# Editing a minibinder against a KANL3/Tex30 alpha/beta hydrolase-like protein

Target, a KANL3/Tex30 alpha/beta hydrolase-like domain-containing protein from Erysipelotrichaceae (possibly one domain of it): MKKAAVLFPGIGYTNDRPLLYYAGKLARKEGYDLLKVQYSQDPKSVKGSPEKMQDTLKECLHQASIQLEENNLAQYDRLLFISKSIGSFIAIQAATMTSACVDQILYTPFPQALDLFKDNQELIGRCIAFNGTNDSWIDVNEIETAAKKADIDLHLIQDGNHSLETGNLETDLDNLKKIMMTTKTFIEDLK

Starting binder, 64 residues: MPRRQTPLELLILFKFYKYMGLVDELFDEYGDQVEERIEEIIRKYPGPGREIARAMREYLRRRR

Predicted structure:
Amino acid sequence: MKKAAVLFPGIGYTNDRPLLYYAGKLARKEGYDLLKVQYSQDPKSVKGSPEKMQDTLKECLHQASIQLEENNLAQYDRLLFISKSIGSFIAIQAATMTSACVDQILYTPFPQALDLFKDNQELIGRCIAFNGTNDSWIDVNEIETAAKKADIDLHLIQDGNHSLETGNLETDLDNLKKIMMTTKTFIEDLK
Amino acid sequence: MPRRQTPLELLILFKFYKYMGLVDELFDEYGDQVEERIEEIIRKYPGPGREIARAMREYLRRRR
Repeated sequence: MKKAAVLFPGIGYTNDRPLLYYAGKLARKEGYDLLKVQYSQDPKSVKGSPEKMQDTLKECLHQASIQLEENNLAQYDRLLFISKSIGSFIAIQAATMTSACVDQILYTPFPQALDLFKDNQELIGRCIAFNGTNDSWIDVNEIETAAKKADIDLHLIQDGNHSLETGNLETDLDNLKKIMMTTKTFIEDLK
Repeated sequence: MPRRQTPLELLILFKFYKYMGLVDELFDEYGDQVEERIEEIIRKYPGPGREIARAMREYLRRRR
């Protein structure tokens, strides 16, 4: 059995940042080949500009799709998509195009990504999500509602921002450990 | 020279534009690529992707 994990970063939250970095290590330890999507576009503020957000998403989709095609995902029997923020839209959509079982780990997804998961649930594997309660991009009530509708195992990080951080180092390290141990259990249970 | 999208990209764009009710805009932007490559895309993707590709072909044909 061949299996791969694919990292889908956010804008400005790169594969070298803690959530994706450690999730990638966990997946590799569980026998997944590790593939990393990278965007060349440096994130600019798109806040308050739906048109700029759509253009950015289309560009990220373009770059991700090239890298996914180059890695021939059809060779794998199982896939694990690990995504951050806007990357979760791409990860969920790409999963609907494959015959392989694709499990999902979603770090700070938007509610609309969870709606997309729900609408395609029969085509996608297991899913776990993590969101902060103090994320300036994502309303906690909206994400909780979307997760309940989609029956997604959502883990809330108290006072966490869009990086799942609070600004207090001890708290952030404790939270990161909890997030990564939960992620580890999820990956181990995919067997 | 227009940028060339991948087959995967075109399938995802189709789903997104169809969800928004903007399929005509998709074909205004990418129609030449879709028309040229649609049979290749259908052969490339088994299962769920193929069904999406067939739906895209049907919309292209009806748009003529």

The site was mostly helical. Target L61, A94 and M97 offered nonpolar surface, with K58, E59, H62, S65 and E69 forming a polar border. The binder lay against it mainly through helix 1, helped by the preceding loop and by residues around the turn from helix 2 to helix 3.

All structures here were modelled, and every binding outcome is a prediction drawn from those models, with nothing measured. Each variant was made from, and compared with, the best design so far, called the reference.

## P46->Y

P46->Y was predicted to impair binding. Binder P46, in the loop before helix 3, had only grazed target M97 and S99, yet the variant could not be placed reliably on the target. Such faint contacts do not explain the loss. Proline restricts the backbone and may have helped shape the loop.

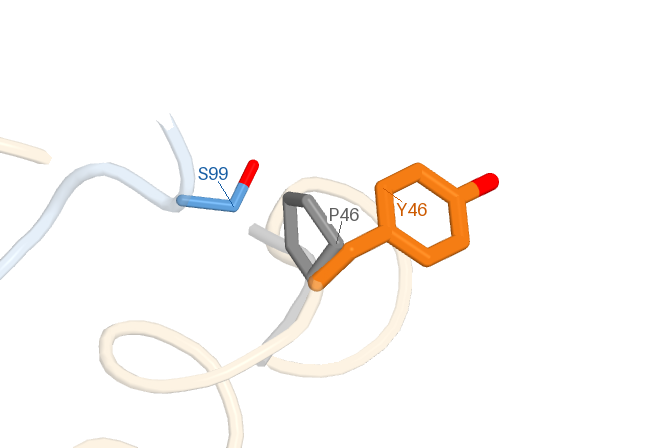
P46->Y near target S99, with the old side chain in gray, the new one in orange and target residues in blue. In every panel, a dashed line is a polar contact in that particular model; only those that persist from model to model count as bonds in the text.

## L8->E and I52->M

Together, L8->E and I52->M were predicted to impair binding, and the binder's position became uncertain. Its L8, in helix 1, had nestled among target S65, L68, E69 and M97, while I52 in helix 3 also touched M97. Glutamate would bring a charge against nonpolar side chains and close to the like-charged E69. That is a plausible cause, though the more flexible M52 may have contributed.

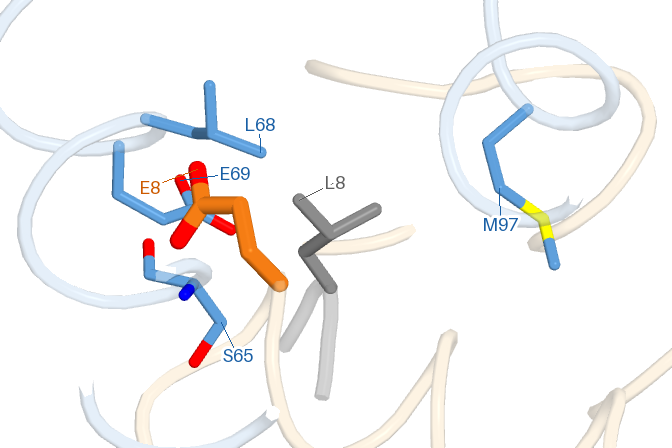
L8->E, laid onto the earlier design's pose, with target S65, L68, E69 and M97.

## E9->W and P48->S

Binding was predicted to suffer with E9->W and P48->S. In helix 1, binder E9 had hydrogen-bonded to target H62 and S65 and rested against L61. P48, at the start of helix 3, had met target T98 and L123. No dependable binding arrangement emerged. Bulky tryptophan cannot accept hydrogen bonds as a carboxylate does, and serine offers less nonpolar surface than proline, so either could have been responsible.

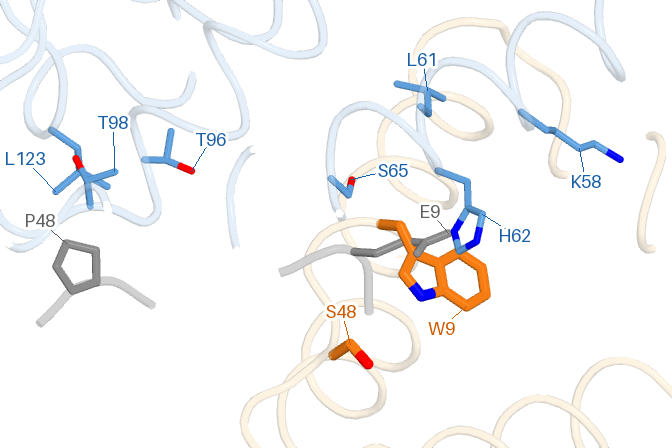
E9->W and P48->S, with target residues including L61, H62, S65, T98 and L123.

## E9->H and Y45->N

The pair E9->H and Y45->N was predicted to impair binding, leaving the complex ill-defined. Histidine is polar, but may not reproduce glutamate's hydrogen bonds to target H62 and S65. In the binder's loop after helix 2, the shorter asparagine probably could not reach target E69 as Y45 had.

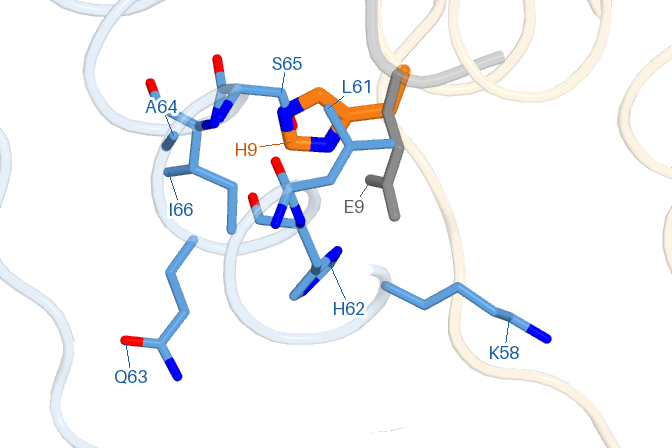
E9->H, laid onto the earlier design's pose, with target residues including L61, H62 and S65.

## R3->Y and I12->V

R3->Y with I12->V was also predicted to impair binding. In the binder's opening loop, R3 had formed a salt bridge with target E59 and leaned on H62. I12, in helix 1, had fitted against target L61, Q93 and A94. The variant gave up a positive charge at the edge and a methyl group at the center, and its placement was too uncertain to show which mattered.

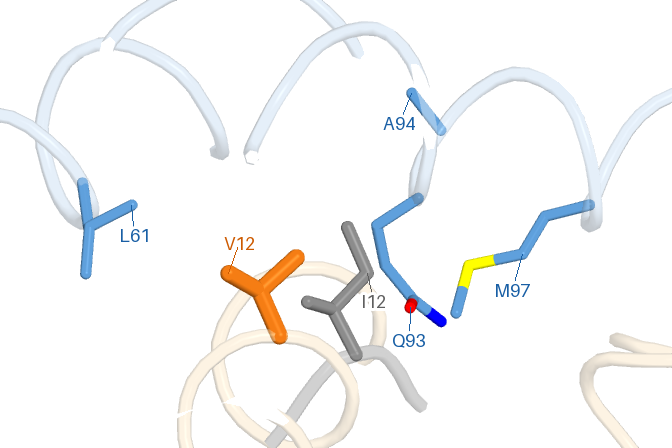
I12->V, with target L61, Q93, A94 and M97.

## T6->I

On its own, T6->I was predicted to impair binding, and no trustworthy pose was found. Binder T6, just before helix 1, had hydrogen-bonded to target S65 and touched I66 and E69. Isoleucine keeps threonine's branched shape but lacks its hydroxyl, which suggests that the polar group mattered. A threonine in such a position can also cap the helix that follows.

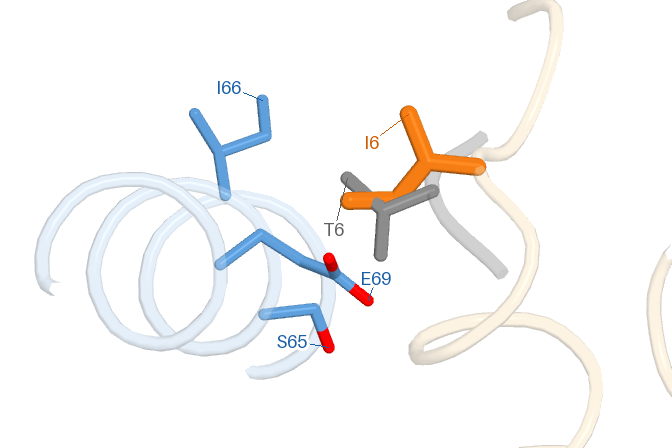
T6->I, with target S65, I66 and E69.

## Y45->V and I52->V

Y45->V and I52->V left predicted binding about the same, and the reference was kept. Binder V45 lost the hydrogen bond to target E69, while V52 still reached M97. Binder L8 also lost its contacts with target S65 and E69. The tyrosine's hydrogen bond therefore seemed dispensable, at least in this combination.

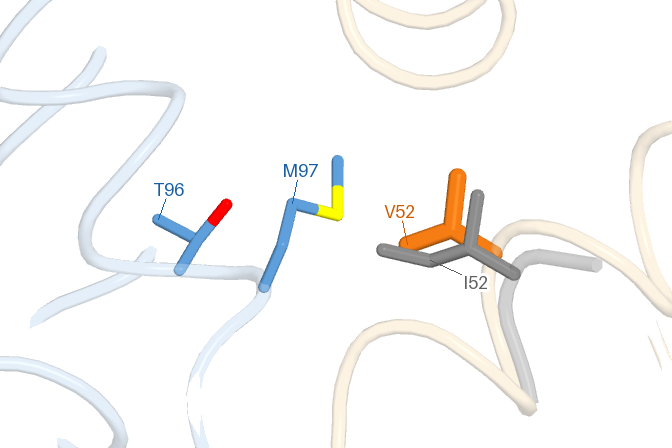
I52->V, with target T96 and M97.

## K44->R and P48->A

The combination of K44->R and P48->A was predicted to impair binding. Binder K44, at the end of helix 2, had formed a salt bridge with target E69. Arginine keeps the charge but changes its geometry, and alanine removes the proline ring that had met target T98 and L123. The variant had no reliable placement. Both substitutions at P48 had accompanied losses, but neither was tested alone.

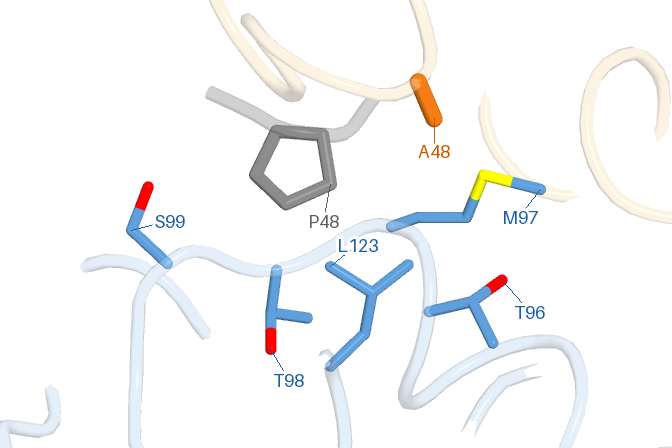
P48->A, laid onto the earlier design's pose, with target residues including T98, S99 and L123.

## F16->I

F16->I was predicted to improve binding, and this variant became the reference. In helix 1, binder F16 had brushed target Q93, and I16 only brushed L57. The larger changes were nearby. Binder Y19 gained a hydrogen bond to target D115 and contact with L116, and K15 settled against Q93. Meanwhile K15 lost its hydrogen bond to target T96, and binder I52 left M97. Removing the ring may have let this end of the helix sit more comfortably.

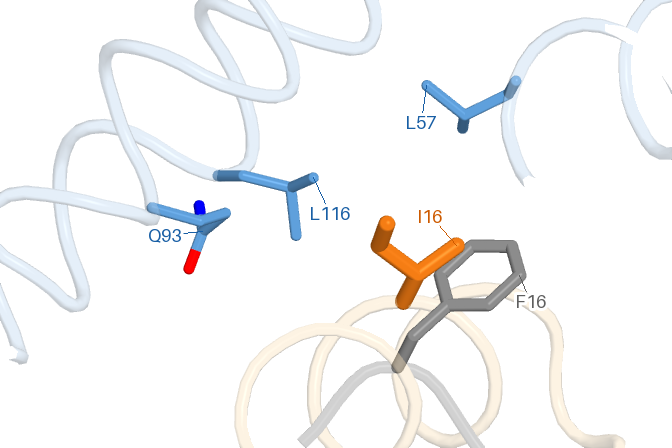
F16->I, with target L57, Q93 and L116.

## P2->S and K15->R

Predicted binding hardly moved with P2->S and K15->R, so neither was retained. Position 2, in the binder's opening loop, had no lasting target contact with either residue. In helix 1, R15 kept the lysine's hydrogen bonds to target Q93 and N120, though it no longer lay closely against Q93. One long, positively charged hydrogen-bond donor apparently stood in for another.

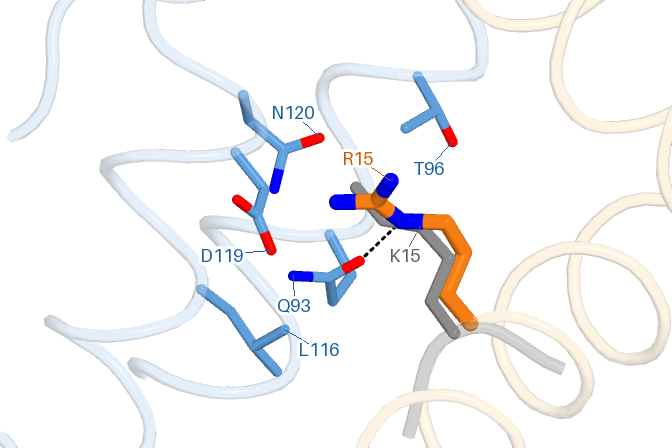
K15->R, with target Q93, T96, L116, D119 and N120.

## L26->F and R50->E

L26->F and R50->E were jointly predicted to improve binding, and both were carried forward. Neither position, in binder helices 2 and 3 respectively, touched the target consistently before or after. Yet binder I12 and K15 gained contact with target M97, and K15 regained its hydrogen bond to T96. K15 lost its close fit against Q93, and binder Y19 drew away from target D115 and L116. The effect was presumably indirect, perhaps through the binder's own packing or charge, and could not be assigned to either edit.

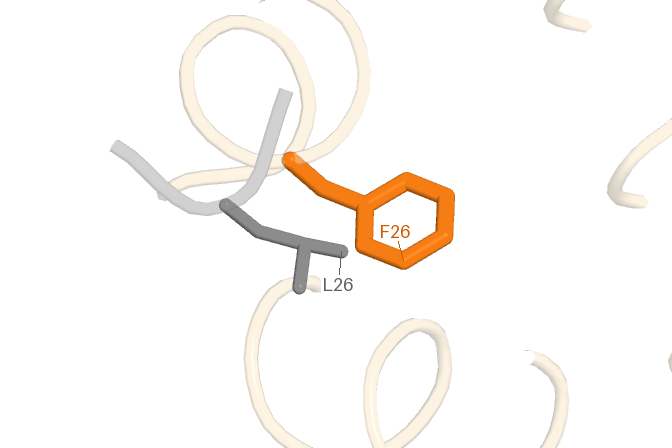
L26->F, with no target residue close enough to be drawn.

## I16->V and Y45->N

With I16->V and Y45->N, binding was predicted to weaken. In the current reference, binder I16 rested against target F89, whereas the shorter valine only skimmed Q93. N45 lost the tyrosine's hydrogen bond to target E69 and its contact with M97, and the salt bridge from binder K44 to E69 disappeared too. Since valine had been tolerated at position 45, the missing hydrogen bond alone seems an insufficient explanation. Lost nonpolar contact at either position may have mattered.

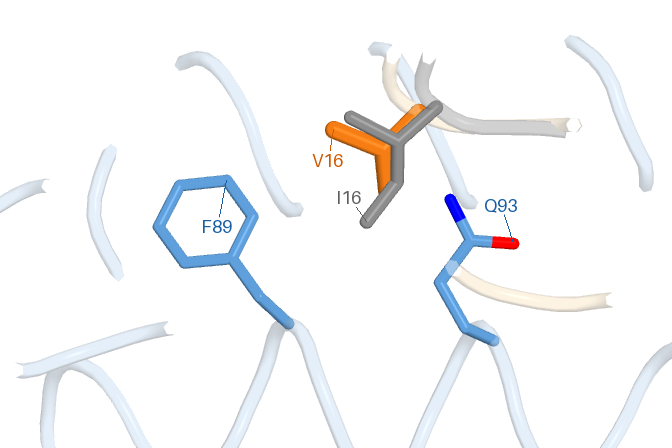
I16->V, with target F89 and Q93.

## I12->L and Y17->S

I12->L plus Y17->S was predicted to impair binding severely, and no credible complex formed in the model. Binder I12 had sat among target L61, Q93, A94 and M97. Leucine is the same size but branches differently, and might fit this space poorly. Further along helix 1, serine was probably too short to preserve Y17's hydrogen bond to target K58.

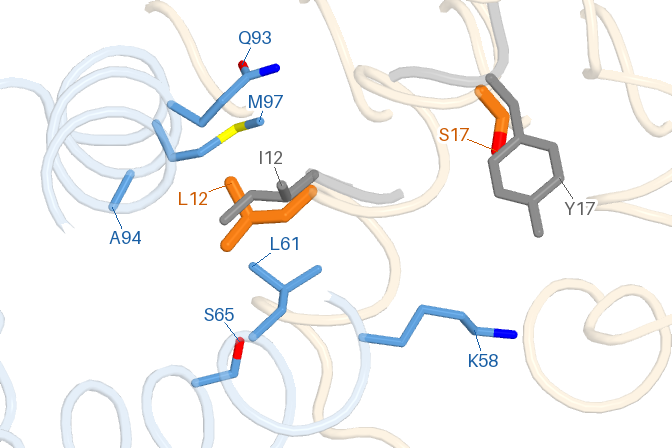
I12->L and Y17->S, with target K58, L61, S65, Q93, A94 and M97.

## L8->H and Y17->V

A large loss of binding was predicted for L8->H with Y17->V, and the binder's location was again unresolved. Histidine would put a polar ring where binder L8 had met target L68 and M97. Valine has no hydroxyl to offer target K58. Both replacements of Y17 came with steep declines, but each was paired with a change at a central nonpolar position.

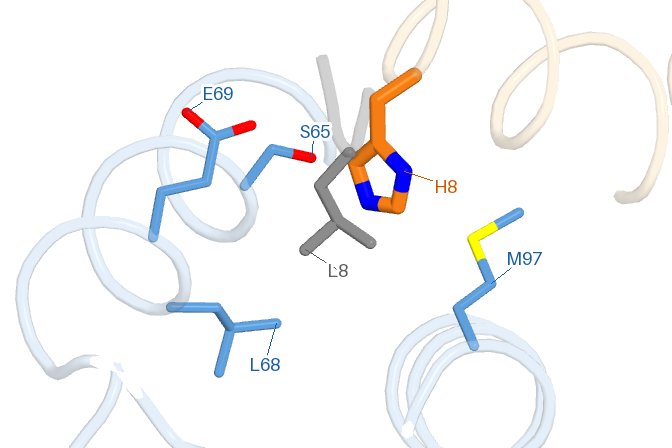
L8->H, with target S65, L68, E69 and M97.

## L8->V and Y30->W

L8->V and Y30->W were predicted to impair binding. Binder V8 kept its contacts with target S65, E69 and M97, including the backbone hydrogen bond to E69, but no longer reached L68. Position 30, in binder helix 2, barely met target K58 with either ring. The decline came despite a hydrogen bond gained between binder E9 and target S65, suggesting that leucine's extra reach was useful.

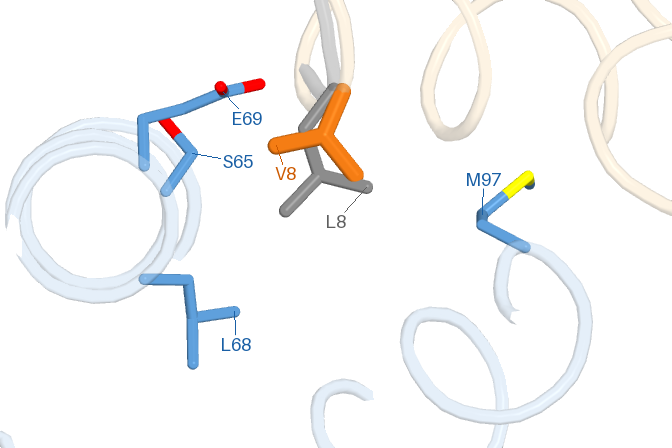
L8->V, with target S65, L68, E69 and M97.

## K15->R and R37->Q

K15->R with R37->Q was predicted to improve binding, making this the new reference. Binder R15 kept the hydrogen bond to target T96 and the contact with M97, but lost the bond to N120. Position 37, in helix 2, had no steady contact either way. Elsewhere, binder Y17 closed in on target K58, and Y45 on E69. K15->R had been part of a neutral variant earlier, but both its partner edit and the reference now differed, so the source of the gain remained open.

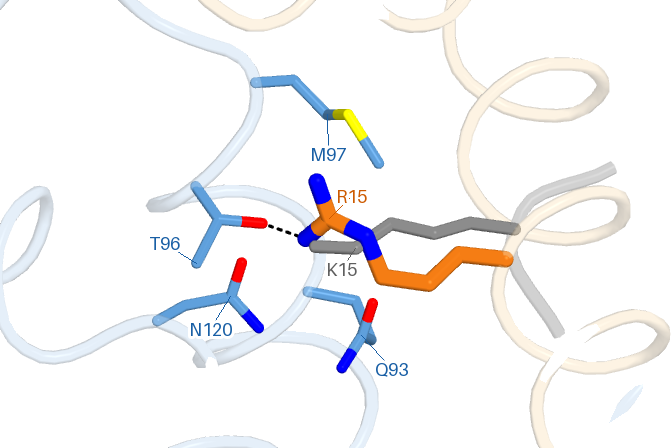
K15->R, with target Q93, T96, M97 and N120.

## P7->I and L11->E

The edits P7->I and L11->E were predicted to impair binding greatly, leaving no well-defined pose. Binder P7, at the start of helix 1, had touched target E69, and L11 had covered M97. A carboxylate is a poor partner for methionine's nonpolar side chain, and losing proline may also have disturbed the helix's first turn.

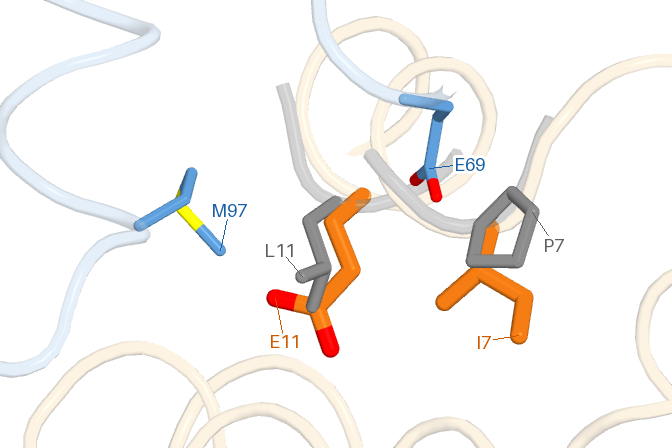
P7->I and L11->E, with target E69 and M97.

## L8->F and Y19->F

Predicted binding fell sharply with L8->F and Y19->F, and the variant could not be positioned with confidence. Phenylalanine kept binder position 8 nonpolar, but its rigid ring may have crowded target S65, L68, E69 and M97. Binder Y19, in helix 1, had rested on target L116 and lost only its hydroxyl. Crowding seems the likelier cause, though the edits were not separated.

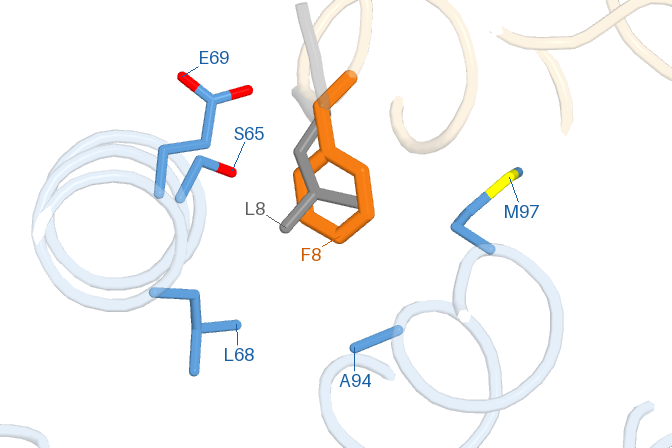
L8->F, with target S65, L68, E69, A94 and M97.

## The final design

The best design overall carried F16->I, L26->F, R50->E, K15->R and R37->Q. It was predicted to bind far better than the start, and its interface was modelled with confidence.

Final binder: MPRRQTPLELLILFRIYKYMGLVDEFFDEYGDQVEEQIEEIIRKYPGPGEEIARAMREYLRRRR

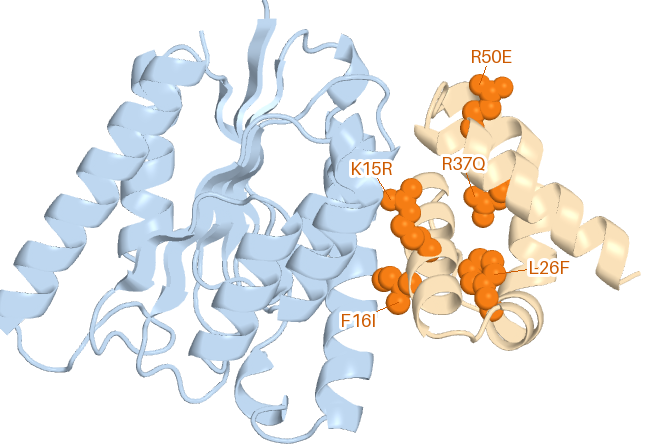
The final complex, with the target in pale blue, the binder in pale orange and side chains that differ from the start as orange spheres.

## What the target wants

The predictions favored a nonpolar, aliphatic center on binder helix 1, with L8, L11, I12 and L13 covering target L61, L68, A94 and M97. Every variant that altered L8, L11 or I12 fared worse, although each carried a second edit. At position 16, isoleucine was preferred to phenylalanine and ended up against target F89. Binder Y19, P48 and I52 extended the nonpolar contact to target L116, L123 and M97, respectively.

Around that center, the models favored matched polar groups: binder T6's hydroxyl for target S65, E9's carboxylate for H62 and S65, and Y17's hydroxyl for K58. Positive charges at binder R3 and K44 faced target E59 and E69, and either lysine or arginine served at position 15. Of these preferences, only T6's was tested in isolation.

The predictions argued against putting charges or rings at position 8, adding charge beside target M97, removing the T6 hydroxyl, or replacing the prolines at 46 and 48. They also favored exploring beyond the contact surface, since edits at binder positions 26, 37 and 50 accompanied predicted gains without steadily touching the target.